Design review of a minibinder against an Actinoplanes HPt domain-containing protein

Target, the HPt domain-containing protein: MEDGREGEIRTRLADIGGPEPGDGERALMARLVRSFVGKTPAGVELLGELLRGGDPEAVRDHAHSMKGSAANIGADQLAAIFREVEDAARDGAVPDPDLTIGRLAAEQALVLGLLEDVAAELERV

Starting minibinder: DRERIRRMAEALLEEAEWDLSSNDEEDLEELRDILEFFFEIYGFSPGPRAEILEAYEAAAGDPELFDDFPEVFREAVRANVAR

Predicted complex (target, then binder):
Amino acid sequence: MEDGREGEIRTRLADIGGPEPGDGERALMARLVRSFVGKTPAGVELLGELLRGGDPEAVRDHAHSMKGSAANIGADQLAAIFREVEDAARDGAVPDPDLTIGRLAAEQALVLGLLEDVAAELERV
Amino acid sequence: DRERIRRMAEALLEEAEWDLSSNDEEDLEELRDILEFFFEIYGFSPGPRAEILEAYEAAAGDPELFDDFPEVFREAVRANVAR
Repeated sequence: MEDGREGEIRTRLADIGGPEPGDGERALMARLVRSFVGKTPAGVELLGELLRGGDPEAVRDHAHSMKGSAANIGADQLAAIFREVEDAARDGAVPDPDLTIGRLAAEQALVLGLLEDVAAELERV
Repeated sequence: DRERIRRMAEALLEEAEWDLSSNDEEDLEELRDILEFFFEIYGFSPGPRAEILEAYEAAAGDPELFDDFPEVFREAVRANVAR
């Protein structure tokens, strides 16, 4: 179950907050993680709508933003899927909506729960 | 630690770029609250705080100003930590 996803998250958060973040820094990082967790399902749903709409520029821009946000908190496997979508859209291709959303849903199921656990850990004083 | 503040600022900037791009009112307000918390944790001076918040509000209200926000944010952070 933990194929390095937890390690990727913790490595990124350690890069942001350092080895011994203060209570305020821990709270701030927890807010970033929870913001990502809360927004990701709607962001993936919107990506599906944009893919069905067939506009590569809109798909590229949205995938780019989600890629950055996922990488920002160490959800590197989600970021990799968004990067593939962004790259295809940059080339004028629009990936298959159902296949793409299926991949994202599977990855979300694995990583969002881990992120919630890490956020709860950061919030404990 | 100046470098820790910069790393945290870059993490916030990445989230801000998403919220500005999505233009969702609740997400934009949430990020504003997170920015205020960031300013309090690191004791930002009123000048850099106002500059960042004014640029954020301008970018949120006008997508053509979105591209300018990252550099304004970084410059204000640099100015604050240089003291």

Every structure and binding effect described here was predicted by computation, and none was measured.

1. Against the target, the R4K/F37L mutant was predicted to perform on par with the starting design, which remained the parent. In the binder's first helix, Lys4 kept arginine's salt bridge to target Glu25. In its second, Leu37 covered target Ala27 and Leu28 as phenylalanine had. Both changes preserved the local chemistry, which probably explained the tie.

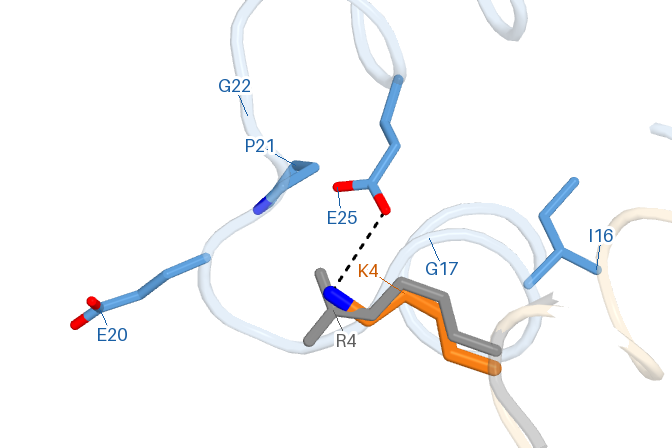
R4K near target Ile16, Gly17 and Glu25, with the old side chain gray, the new one orange and target residues blue. Dashes in these pictures mark polar contacts in a single prediction; some don't hold up in repeat predictions, and the text doesn't count them.

2. The expectation for E15N/I41F was weaker binding. Binder Asn15 still hydrogen-bonded to target Ser35 but, being neutral, lost the salt bridge to Lys39. The bulkier binder Phe41 lay against target Gly24 and Glu25, giving up isoleucine's hydrophobic contact with Leu28. Either change could have been responsible, and neither was kept.

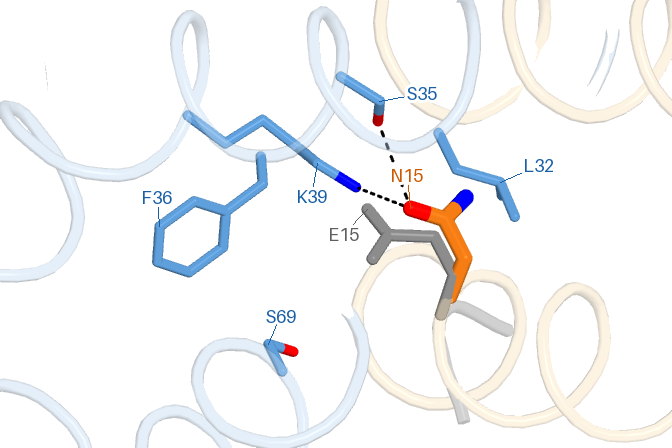
E15N with target Leu32, Ser35 and Lys39.

3. The computed outcome of W18Y/S21E/F37L was a more stable complex, and this mutant became the parent. Binder Tyr18 traded tryptophan's contact with target Phe36 for one with Ser65, retaining Lys39, Met66 and Ser69. The longer binder Glu21 hydrogen-bonded to target Ser65, which serine had only grazed. Elsewhere, binder Glu15 gained a hydrogen bond to target Ser69, and binder Glu30 a salt bridge to target Arg31. F37L and that bridge had also appeared in the first mutant, so the other changes seemed the likelier source of the gain, though neither was isolated.

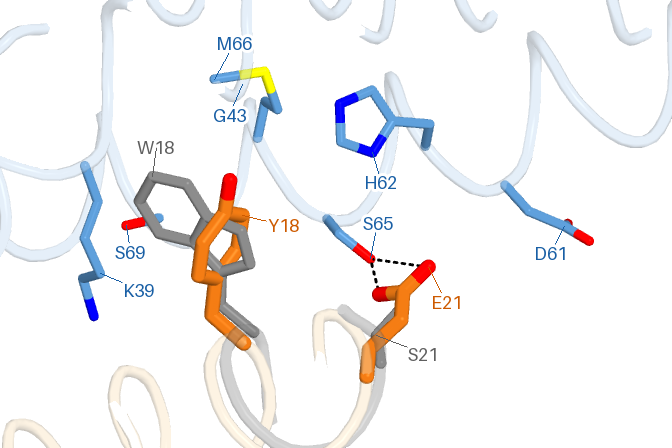
W18Y/S21E with target Lys39, Ser65, Met66 and Ser69.

4. What R4K/I5V/E57D did to this binder was leave its predicted affinity about the same, so the parent stayed. Binder Lys4 again preserved the salt bridge to target Glu25, while positions 5 and 57 had no lasting contact with the target before or after.

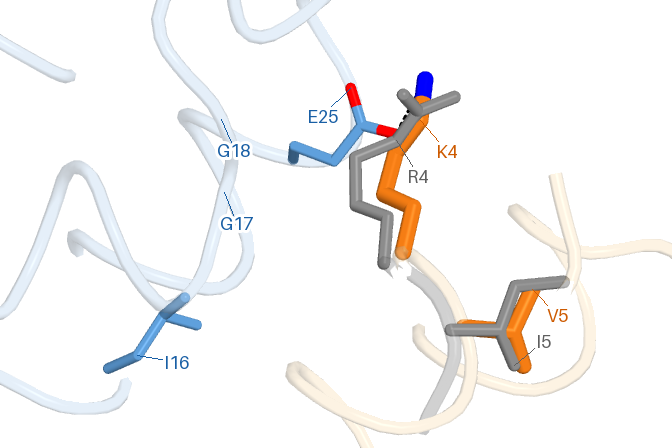
R4K/I5V with target Gly17 and Glu25.

5. The A11Q/E15D/I41T mutant was predicted to perform worse than the parent and was dropped. Binder Gln11 reached beyond alanine's contacts to target Arg12 and Leu32, but the shorter binder Asp15 lost glutamate's polar links to target Ser35, Ser69 and Lys39. Binder Thr41 kept isoleucine's partners while bringing a polar group near hydrophobic target Leu28. Any of these might have carried a cost.

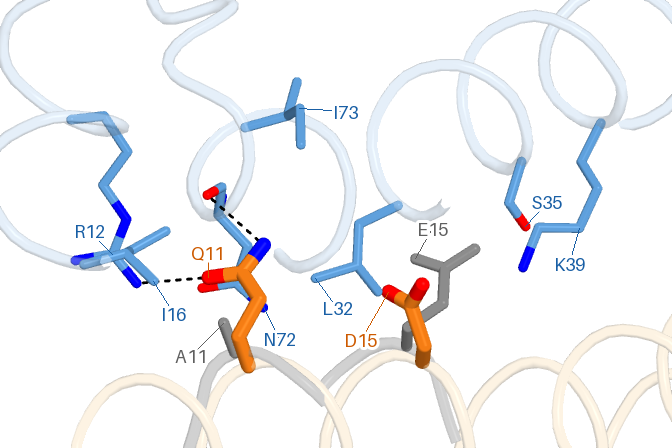
A11Q/E15D with target Arg12, Leu32, Lys39 and Asn72.

6. R2A/R4K was expected to leave binding essentially unchanged and was not adopted. Binder position 2 stayed out of the interface with either side chain, and lysine once more supplied arginine's positive charge opposite target Glu25.

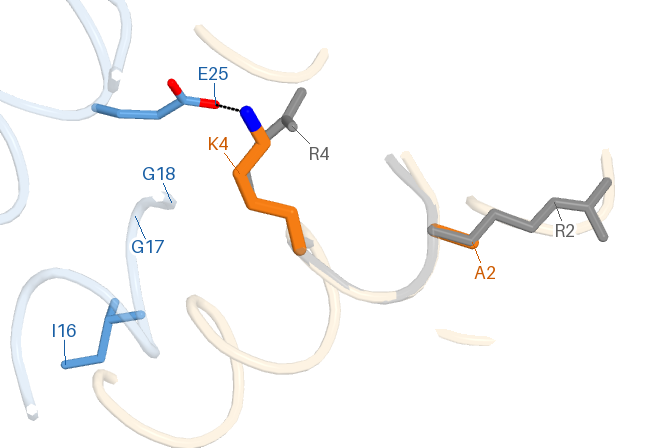
R2A/R4K with target Gly17 and Glu25.

7. The modelled outcome of L37R/Y42K was a complex about as stable as before, and the parent stood. Binder Arg37 lost target Ala27 but still leaned on Leu28. Binder Lys42 replaced tyrosine's hydrogen bond to target Glu25 with a salt bridge, while binder Arg4 lost its own bridge there. Exchanging one positive partner for another may have left little net gain.

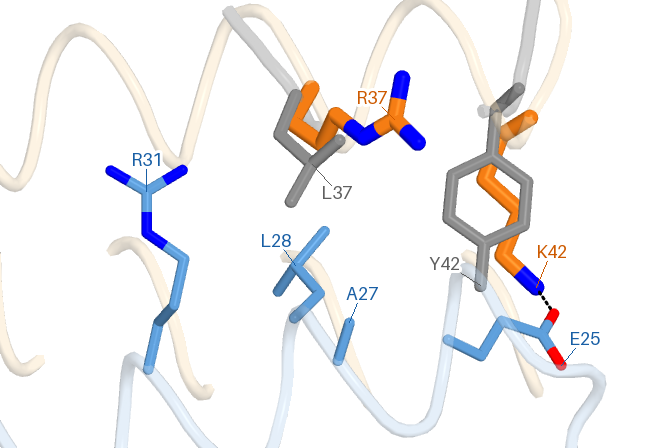
L37R/Y42K with target Glu25, Ala27 and Leu28.

8. The effect of R4M/M8E/Y42F was to lower predicted affinity, and it was discarded. Binder Met8 had nestled among target Ile16, Glu25, Leu28 and Met29. Glutamate there lost Met29 and put a negative charge close to Glu25. Meanwhile, binder Met4 and Phe42 could not make the former salt bridge and hydrogen bond to that same target residue. Together, the changes plausibly left target Glu25 facing repulsion in place of polar partners.

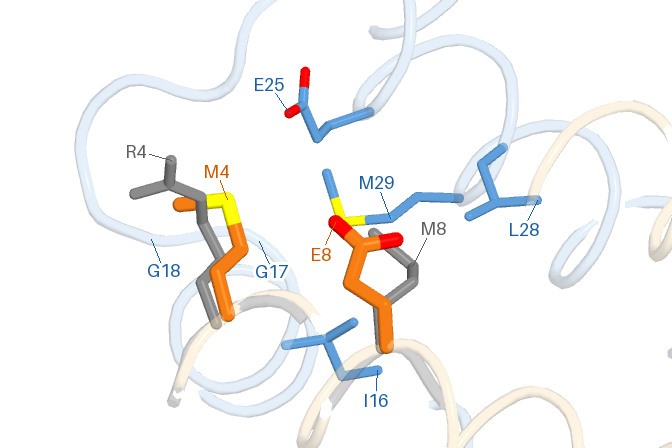
R4M/M8E with target Ile16, Glu25, Leu28 and Met29.

9. Against the target, R7H/M8K/F38Y was predicted to perform far worse than the parent, which was retained. Binder His7 exchanged a salt bridge to target Asp15 for hydrogen bonds, and binder Tyr38 remained on target Leu28. Binder Lys8 gained a salt bridge to target Glu25 and a hydrogen bond to the Ile16 backbone, but lost Met29. Taken with the previous mutant, this suggested that the largely hydrophobic patch disfavored either charge, since charged groups are costly to remove from water.

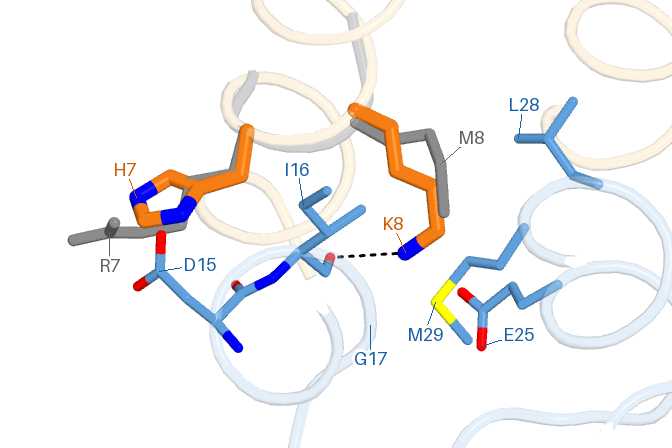
R7H/M8K with target Asp15, Ile16, Glu25 and Met29.

10. The expectation for D19S/D33E was little change in binding, and the parent stayed. Binder Ser19 made a hydrogen bond to target Lys39 in place of aspartate's salt bridge. Binder Glu33 formed a bridge to target Arg31, which aspartate had scarcely reached, but binder Glu30 shifted from that arginine to target Ser35. These exchanges appeared to balance.

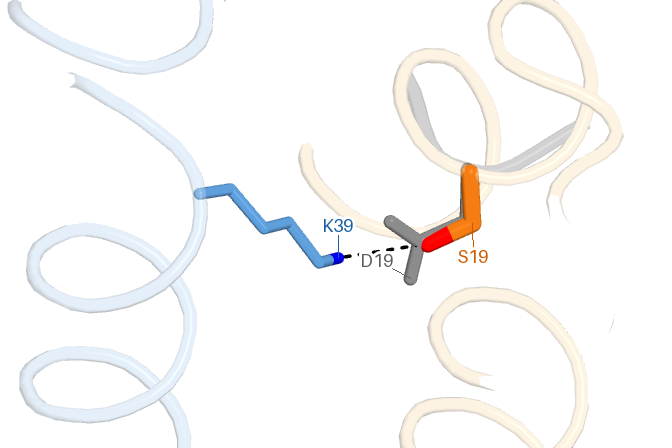
D19S with target Lys39.

11. The computed outcome of D19N/I41S was a less stable complex, so neither change was kept. Binder Asn19 traded the salt bridge to target Lys39 for a hydrogen bond, as serine had without evident penalty. Suspicion therefore fell on the small, polar binder Ser41, which touched target Gly24 but no longer covered Leu28.

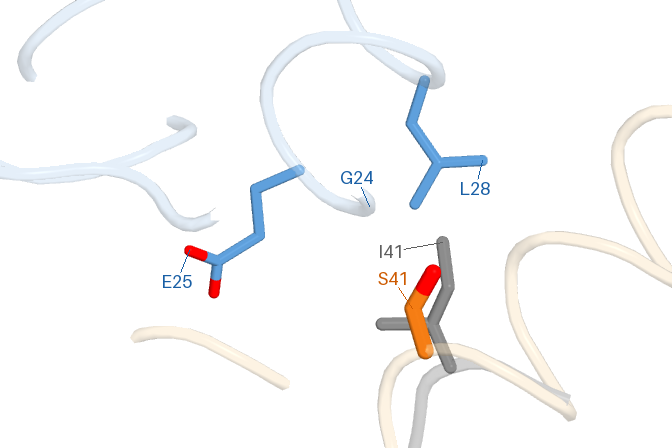
I41S with target Gly24, Glu25 and Leu28.

12. What A11Y/E21Q/Y42I did was lower predicted affinity sharply, and it was rejected. Binder Tyr11 added contacts with target Leu32 and Ile73, but binder Glu15 came off target Leu32 and binder Tyr18 off target Ser69, as though the ring had displaced the helix. Binder Gln21 and Ile42 also disengaged, losing the hydrogen bonds to target Ser65 and Glu25, respectively. Crowding and lost bonds could both have contributed.

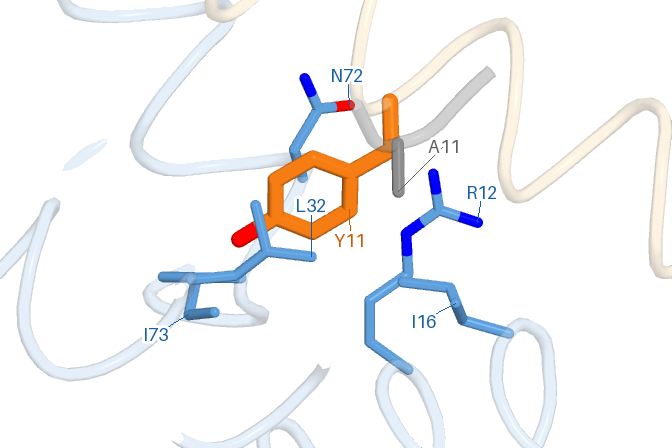
A11Y with target Ile16, Leu32, Asn72 and Ile73.

13. The R7L/E15L mutant was predicted to perform on par with the parent and did not replace it. Binder Leu7 lost the salt bridge to target Asp15. Binder Leu15 gave up all of glutamate's polar links but rested against target Leu32 and Ser35. Hydrophobic contact may have compensated, although the contacts did not fully explain the tie. The bridge to target Lys39 thus looked dispensable, and its loss alone seemed an unlikely explanation for mutants 2 and 5.

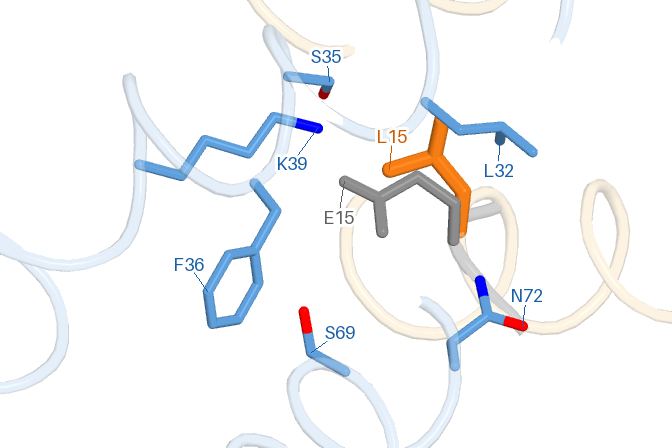
E15L with target Leu32, Ser35, Lys39 and Ser69.

14. R4H/Y18F was expected to leave binding much as it was, and the parent stood. Binder His4 offered target Glu25 a hydrogen bond instead of a salt bridge. Binder Phe18 kept tyrosine's contacts with target Lys39, Ser65, Met66 and Ser69, suggesting that the ring mattered more than its hydroxyl.

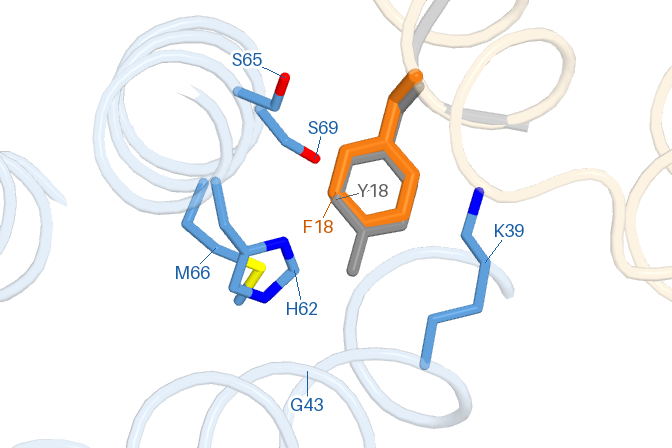
Y18F with target Lys39, Ser65, Met66 and Ser69.

15. The modelled outcome of A11E/E15G/I41L was a much less stable complex, and the mutant was dropped. Binder Glu11 gained a salt bridge to target Arg12, but binder Gly15 lost glutamate's network and merely brushed target Lys39. Glycine also tends to destabilize helices. Binder Leu41, like phenylalanine earlier, contacted target Glu25 instead of Leu28. The damage could not be assigned to any one change.

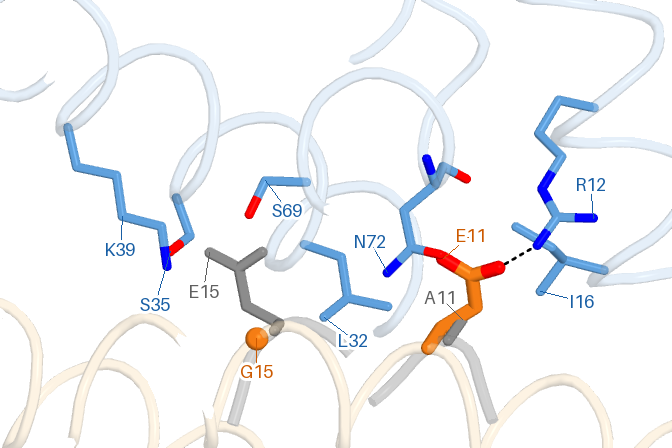
A11E/E15G with target Arg12, Ser35, Lys39 and Asn72.

16. The effect of L12I/I41V was to raise predicted affinity, making this mutant the parent. Binder Ile12 met target Leu32 as leucine had, and binder Val41 kept isoleucine's hold on target Gly24 and Leu28. These beta-branched hydrophobic side chains may have fitted more snugly, but the unchanged contacts neither explained the gain nor showed which change supplied it.

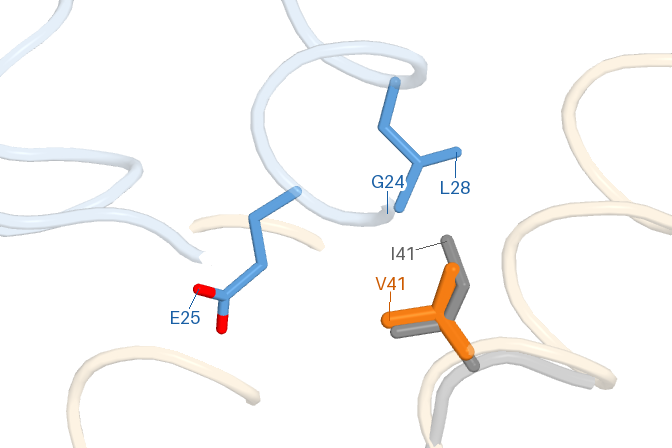
I41V with target Gly24, Glu25 and Leu28.

17. Against the target, R7Q/A11L/E14M was predicted to perform worse than the new parent and was set aside. Binder Gln7 lost the salt bridge to target Asp15, while binder Met14 stayed against target Gly68 and Asn72. Binder Leu11 reached target Leu32, but the hydrogen bonds from binder Glu15 and Glu21 to target Ser35 and Ser65, respectively, disappeared. A larger residue at position 11 again coincided with losses further along the helix, consistent with crowding.

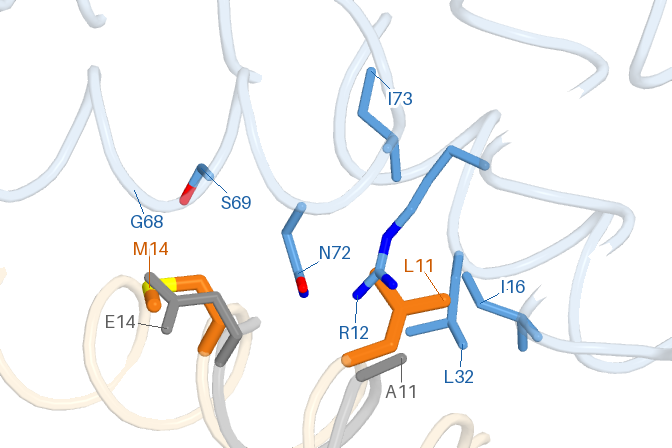
A11L/E14M with target Ile16, Leu32, Gly68 and Asn72.

18. The expectation for R7K/E14Q/V81L was roughly unchanged binding, and the parent was retained. Binder Lys7 preserved the salt bridge to target Asp15. Binder Gln14 lay against target Gly68 and Asn72 as glutamate had, so charge seemed unnecessary there. Binder position 81, in the fourth helix, remained outside the interface.

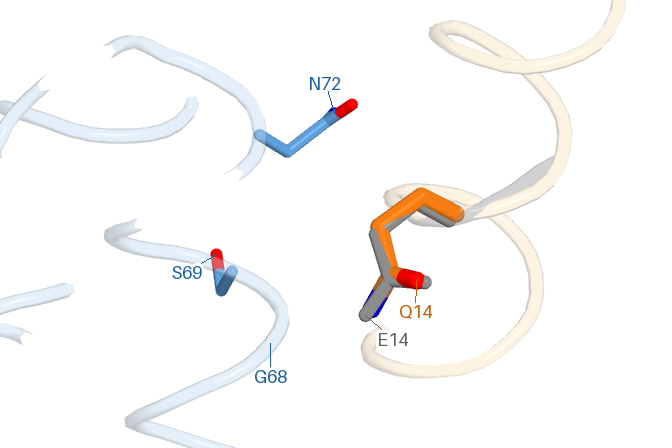
E14Q with target Gly68, Ser69 and Asn72.

The best design overall was mutant 16, which carried L12I/W18Y/S21E/F37L/I41V relative to the start. It was predicted to bind better than the starting design, and its interface was modelled with confidence.

Final minibinder: DRERIRRMAEAILEEAEYDLESNDEEDLEELRDILELFFEVYGFSPGPRAEILEAYEAAAGDPELFDDFPEVFREAVRANVAR

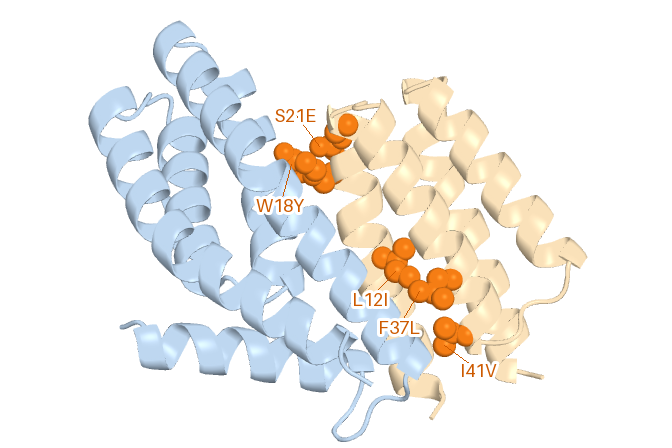
The whole final complex, with the target pale blue, the binder pale orange and side chains that differ from the start as orange spheres.

The predictions favored a hydrophobic center, with binder Met8, Ile12, Leu37, Phe38 and Val41 covering the surface around target Ile16, Leu28, Met29 and Leu32. They favored a small alanine at binder position 11, beside target Ile16 and Asn72, and a compact, beta-branched hydrophobic residue at 41. Further along the first helix, they favored tyrosine or phenylalanine at 18, against target Lys39 and Met66, together with binder Glu21 reaching target Ser65. Binder position 15 accepted glutamate or leucine.

Around that center, binder Arg4 and Tyr42 paired with target Glu25, binder Arg7 with target Asp15, binder Asp19 with target Lys39, and binder Glu30 with target Arg31. These polar contacts tolerated several substitutions, and a new salt bridge was no guarantee of better predicted binding. The predictions disfavored mutants with a charge at binder position 8, a larger residue at 11, asparagine, aspartate or glycine at 15, a polar residue, leucine or phenylalanine at 41, or a nonpolar residue at 42. Every mutant combined changes, so each of these preferences remained an inference.